Mutating a helical minibinder against a Clostridium glutaredoxin

The binder covered a surface of Clostridium glutaredoxin where a cluster of loops meets a helical face. The loops offered exposed backbone, cysteines and nonpolar side chains, while the helix presented a hydrophobic strip bordered by charges. Every structure and every effect on binding described here was computed, not measured.

Target sequence: MKIYGSNVCPSTLKAIEELKEKNISFDYRDFCQDIKALKEFVAIRDENSLFDDVKDEKRIGIPCFILDNGVITLDKNRAIEESMKNR

Starting binder, 92 residues: GTDELKRLRRQSKSPKEREAIKLILALLADLEQLVMAAEAGVPGSHVDPREVERTLANAIEKVLKEGNASPRVQRAARRALRSLIRQLEAAQ

Backbone model:
């Protein structure tokens, strides 16, 4: 799975630690460290209505999970459950 | 805050600059969320404001450079960052 987030976001850091503890493979894309990751995340955020409520609430919408089947979710527990099913 | 940046984006005739401002607004939204969590007293939300400022300033400066951002946009971005960091410091 792919994860977009930032290293200044406590929720992002917690999600990554939990994934490591569960031995779930992931590609972490930190948009504060990599401008390409930032461009990718902003494009995802602009193109998906999943983020409509997040924008209204002045939230960034991270961590953002892209599952191996292409599903995009902001729900950590769903991302973990779906990744465990595909093992 | 970020209102001046939003206005400057609408006025900009440079596609590169408009993209840069959009990216900076996303970085600042990351910080706005940290401020809101601190003001609400969310458990586990505490962060080091100096580390947050350093991280976001570095990212913002790279975006400004790549986008050939005008001096006005550069000043607006730096003011917005500093203002939000002060709010974070006050909330924690």
């Amino acid at each position: 799975m792919k994860i977009y987030g930032s290293n200044v976001c406590p929720s992002t850091l917690k999600a990554i630690e939990e994934l490591k503890e569960k031995n779930i493979s992931f590609d972490y894309r930190d948009f504060c460290q990599d401008i390409k990751a930032l461009k990718e995340f902003v494009a995802i955020r602009d193109e998906n209505s999943l983020f409509d409520d997040v924008k209204d609430e002045k939230r960034i919408g991270i961590p953002c999970f892209i599952l191996d089947n292409g599903v995009i979710t902001l729900d950590k527990n769903r991302a973990i459950e779906e990744s465990m099913k595909n093992r | 805050g970020t209102d001046e940046l939003k206005r400057l984006r609408r006025q900009s005739k440079s596609p590169k600059e408009r993209e840069a401002i959009k990216l900076i607004l996303a970085l600042l939204a990351d910080l706005e969320q940290l401020v809101m969590a601190a003001e609400a007293g969310v458990p586990g939300s505490h962060v080091d404001p100096r580390e947050v400022e350093r991280t976001l300033a570095n990212a913002i400066e790279k975006v400004l450079k790549e986008g050939n951002a005008s001096p006005r946009v550069q000043r607006a971005a730096r003011r917005a960052l500093r203002s939000l960091i002060r709010q974070l410091e006050a909330a924690q």

At the start, binder helix 2 ran from the target's V42 and L38, across F31, to R59 and I60. Binder helix 3 lay along the target's V8, C32 and I35, and the preceding loop reached the target's P10. Each mutant was compared with the working design, meaning the best one up to that point. All mutations were in the binder.

1. V52L produced a large predicted loss and was dropped. Leucine at this helix 3 position still met the target's V8, as valine had, but binder L34 lost target V8, binder V47 lost target P10, and binder T55 lost target C32. The longer side chain probably propped the binder away from these loops.

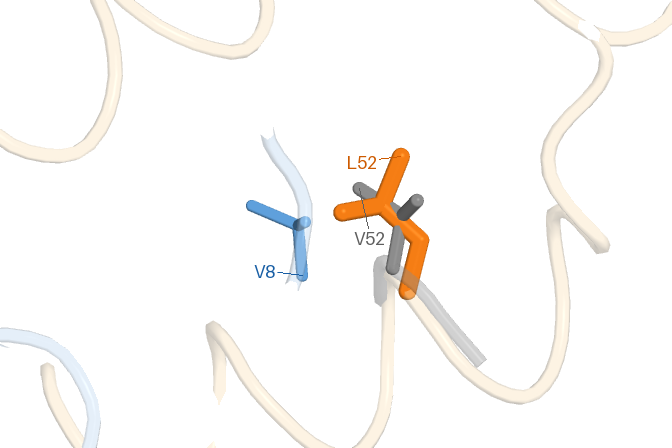
V52L beside target V8, with the old side chain in gray, the new one in orange and the target in blue. The close-ups each come from a single predicted structure, whose polar contacts are dashed; the text follows the consensus of the predictions, so the two can differ.

2. D30H gave a predicted gain and became the working design. The aspartate on helix 2 had hydrogen-bonded to the target's S6 and rested against F31. Histidine kept both interactions and also fitted against the target's S6, V8 and C9, although binder L34 slipped off V8. A largely neutral ring probably suited this mostly nonpolar hollow better than a small carboxylate, which is costly to strip of water.

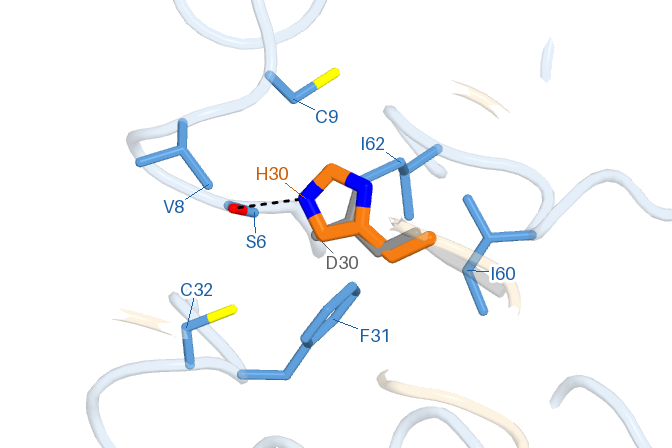
D30H among target S6, V8, C9, F31, C32, I60 and I62.

3. With V63F came a large predicted loss. Valine on helix 3 had sat against the target's I35, and phenylalanine reached L38 as well, but binder H30 came away from target V8. The extra bulk may have shifted the binder enough to disturb its fit at the loops, so valine stayed.

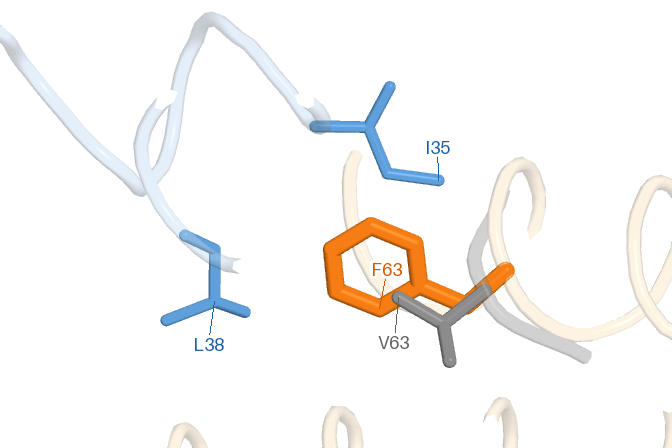
V63F with target I35 and L38.

4. L34Y was set aside after a predicted loss. The helix 2 leucine had only grazed the target's V8 and P10, whereas tyrosine lay against P10 and hydrogen-bonded to the V8 backbone. Binder H30 again lost target V8, suggesting that the tyrosine made its contacts at a neighbor's expense.

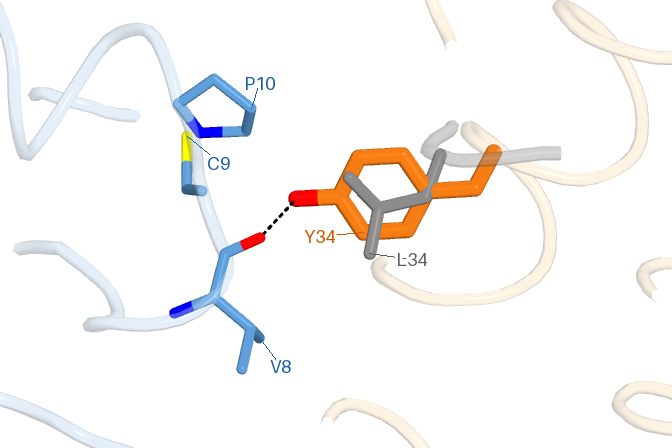
L34Y near target V8, C9 and P10.

5. V52T left predicted binding essentially unchanged, and valine was retained. Threonine has nearly the same shape, with a hydroxyl in place of one methyl, and it only brushed the target's V8. Unlike leucine, it displaced no other contacts, which suggested that size mattered more here than close nonpolar packing.

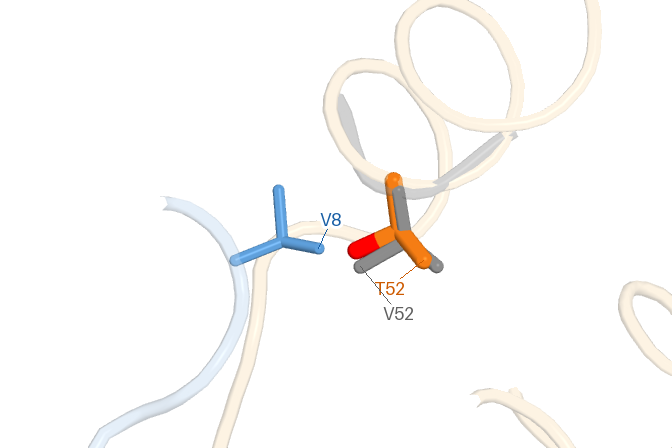
V52T beside target V8.

6. V47Q made no appreciable difference to the prediction and was not kept. Like valine, glutamine at this loop position leaned on the target's P10, and it added a hydrogen bond to the V8 backbone. At the rim of an interface, such a bond may simply replace one with water.

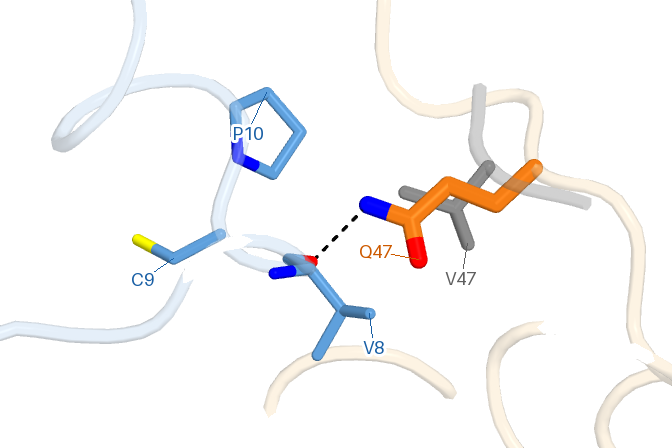
V47Q near target V8, C9 and P10.

7. For E66D, the prediction held steady, so glutamate remained. The shorter acid on helix 3 preserved both the contact with the target's I35 and the salt bridge to K39. A flexible lysine can presumably accommodate either length.

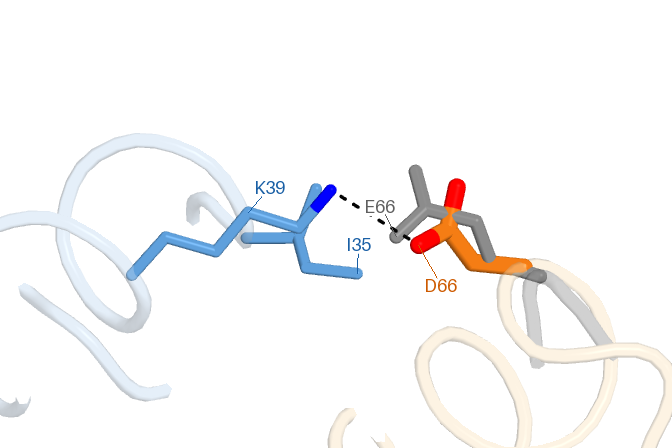
E66D with target I35 and K39.

8. E66N was neutral in the prediction and was not adopted. Asparagine still touched the target's I35 but exchanged the salt bridge to K39 for a hydrogen bond. The negative charge therefore seemed dispensable, at least when a polar partner for the lysine remained.

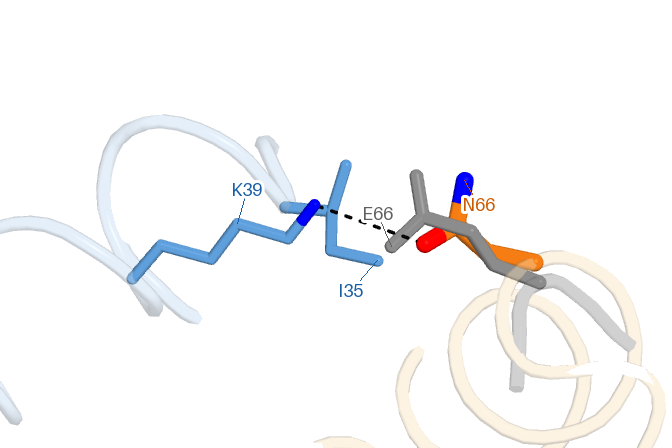
E66N with target I35 and K39.

9. L27Y resulted in a predicted loss, and leucine stayed. On helix 2, leucine had nestled against the target's F31 and L38. Tyrosine held both, reached C32 and hydrogen-bonded to the F31 backbone, while binder E66 lost target I35. A bulky ring with a polar tip may have crowded this hydrophobic patch and nudged helix 3.

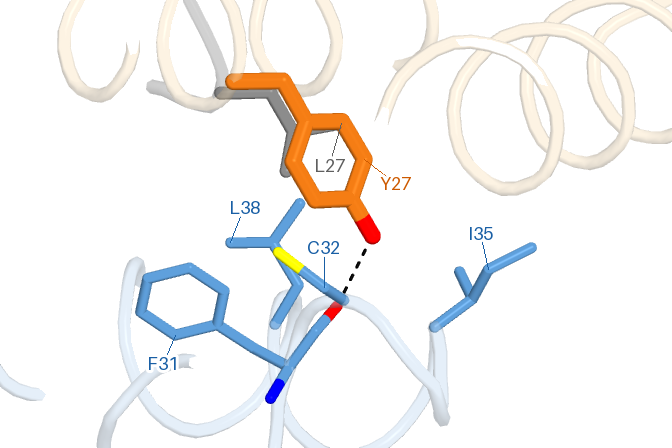
L27Y among target F31, C32, I35 and L38.

10. M36K brought neither a predicted gain nor a loss and was passed over. The helix 2 methionine had skimmed the target's E57 and K58. Lysine hydrogen-bonded to the E57 backbone, but that peripheral bond was probably too exposed to contribute much.

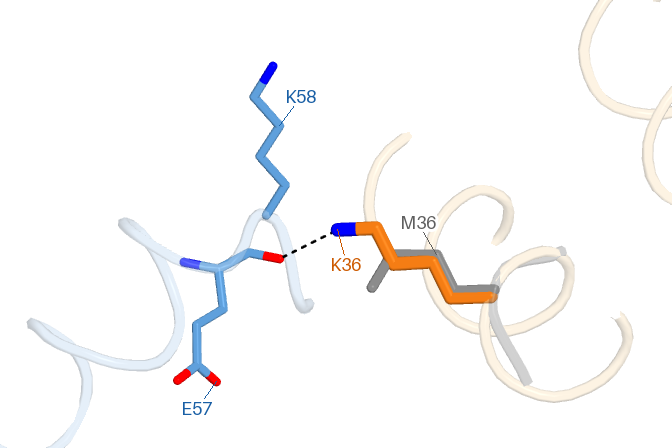
M36K near target E57 and K58.

11. V52W was dropped with a large predicted loss. Tryptophan kept valine's contact with the target's V8 and added a hydrogen bond to its backbone. However, binder H30 lost its packing against target S6 and V8, and binder V47 left target P10. Together with the leucine and threonine results, this pointed to a space with room for only a small side chain.

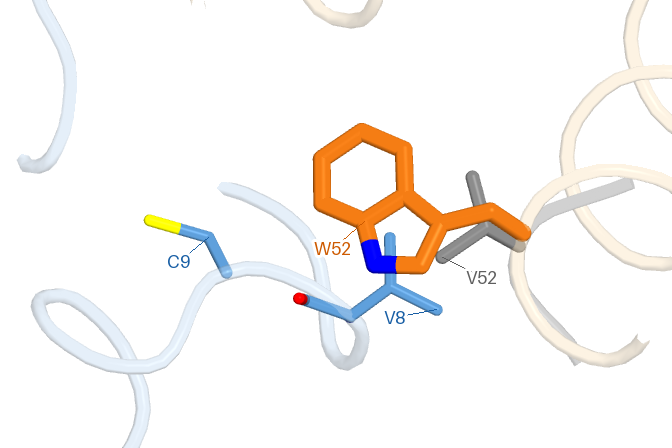
V52W beside target V8 and C9.

12. M36D had no clear predicted effect, so methionine remained. Aspartate gave up the faint contacts with the target's E57 and K58 and found no lasting replacement. With either charge tolerated, this position appeared to carry little of the interface.

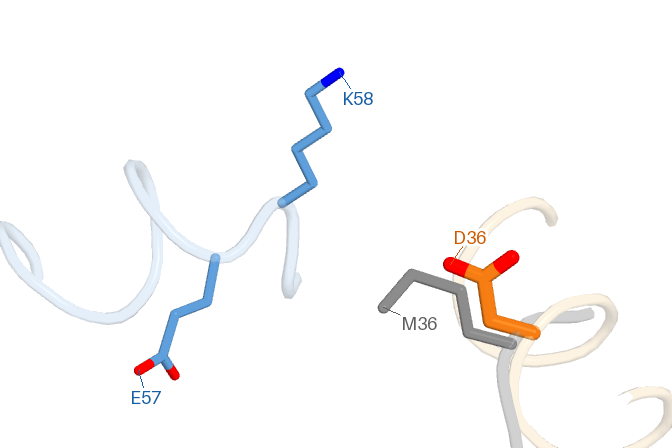
M36D near target E57 and K58.

13. Predicted binding stayed level with V47T, which was not carried forward. Threonine rested on the target's P10 just as valine had. As with glutamine, polarity seemed acceptable in this loop, where the contact with proline survived each substitution.

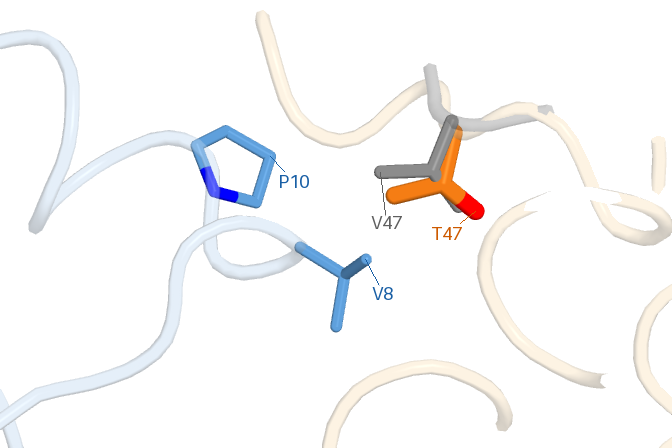
V47T near target V8 and P10.

14. A29L delivered a predicted gain and joined D30H in the working design. The helix 2 alanine had by then made only glancing contact with the target's I60, whereas leucine lay along K58, R59 and I60. It probably filled a vacant space, covering the isoleucine and nonpolar parts of the two basic residues without costing contacts elsewhere.

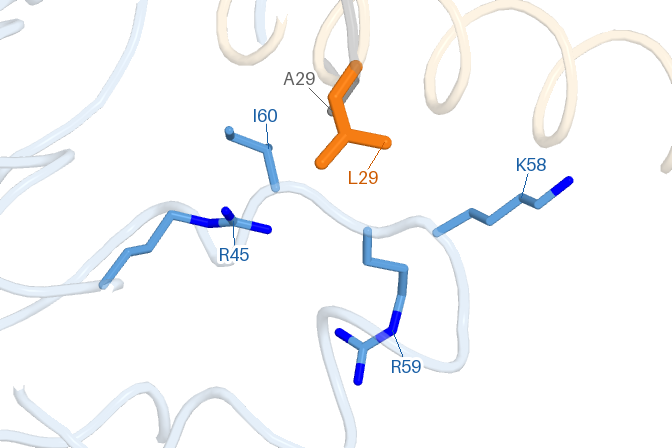
A29L with target R45, K58, R59 and I60.

15. E51F left the prediction about where it was and was not kept. Glutamate on helix 3 had scarcely reached the target's V8, while phenylalanine settled against both N7 and V8. The contacts do not explain why this added surface brought no benefit.

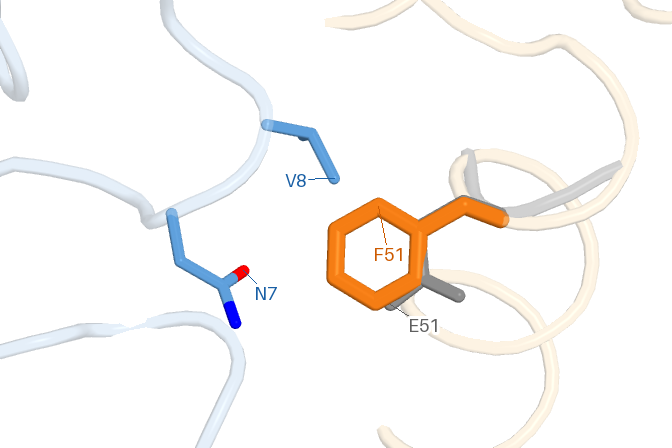
E51F beside target N7 and V8.

16. H30F was predicted to bind about as well as the working design, which kept histidine. Phenylalanine gave up the hydrogen bond to the target's S6, retained the packing against S6, V8, C9, F31 and I60, and extended it to C32 and I62. Broader nonpolar contact may have offset the missing bond, and a ring seemed to be the feature that mattered.

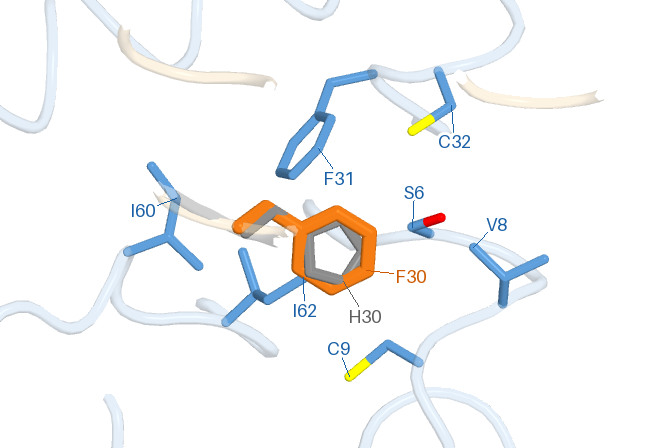
H30F among target S6, V8, C9, F31, C32, I60 and I62.

17. L56F amounted to no predicted change, and leucine was retained. The helix 3 leucine had lain just within reach of the target's C32, and phenylalanine pressed against both C32 and V8. Binder H30 meanwhile traded its packing against target S6 and V8 for I62, so the new and lost contacts plausibly canceled.

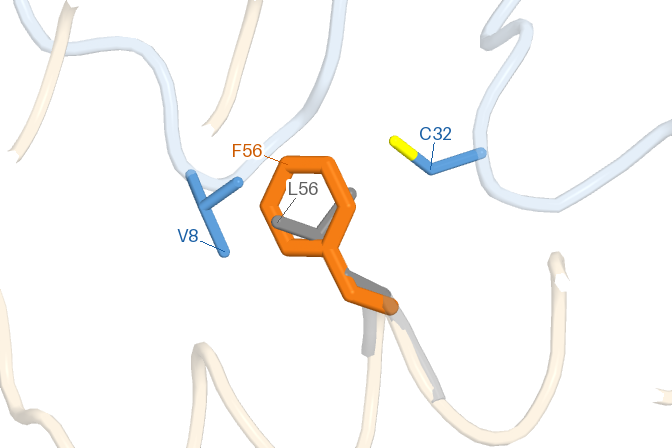
L56F with target V8 and C32.

18. A59V did not noticeably move the prediction and was left out. Valine on helix 3 met the target's C32 as alanine had. Binder K62 picked up target I35 as binder E66 released it, apparently an even exchange.

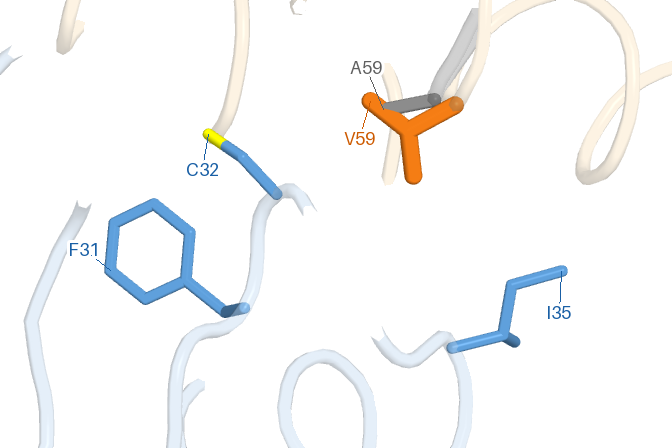
A59V near target F31, C32 and I35.

The best design carried D30H+A29L. It showed a predicted gain over the starting binder, and its interface was modelled with confidence.

Final binder: GTDELKRLRRQSKSPKEREAIKLILALLLHLEQLVMAAEAGVPGSHVDPREVERTLANAIEKVLKEGNASPRVQRAARRALRSLIRQLEAAQ

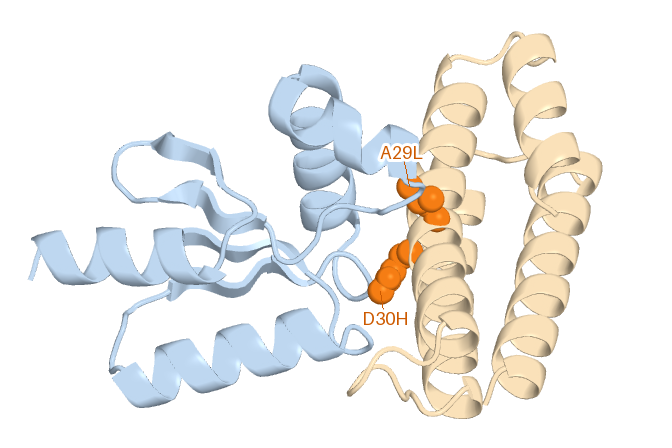
The final complex, with the target in pale blue, the binder in pale orange and the side chains of A29L+D30H as orange spheres.

For this target, the predictions favored a binder that fills the space between the loops from helix 2. Binder position 30 did best with a ring, histidine or phenylalanine, against the target's S6, V8, C9, F31 and I60. Position 29 favored leucine over alanine along the target's K58, R59 and I60. Binder L23 covered the target's L38, K39 and V42, binder K22 paired with target D46, and binder Q33 bonded to the target's I60 backbone, though none of these three was varied.

Elsewhere, the predictions favored compact side chains. Binder position 52 suited valine or threonine against target V8, position 59 alanine or valine against C32, position 63 valine against I35, and position 27 leucine against F31 and L38. Binder positions 36, 47 and 66 tolerated varied polar residues, and phenylalanine at 51 or 56 offered no predicted advantage.

The changes to avoid were leucine or tryptophan at binder position 52, phenylalanine at 63 and tyrosine at 27 or 34. Each enlarged a side chain and cost contacts elsewhere, and no added hydrogen bond to the target's backbone came with a predicted gain. The predictions favored extra bulk only where it left the rest of the interface largely in place.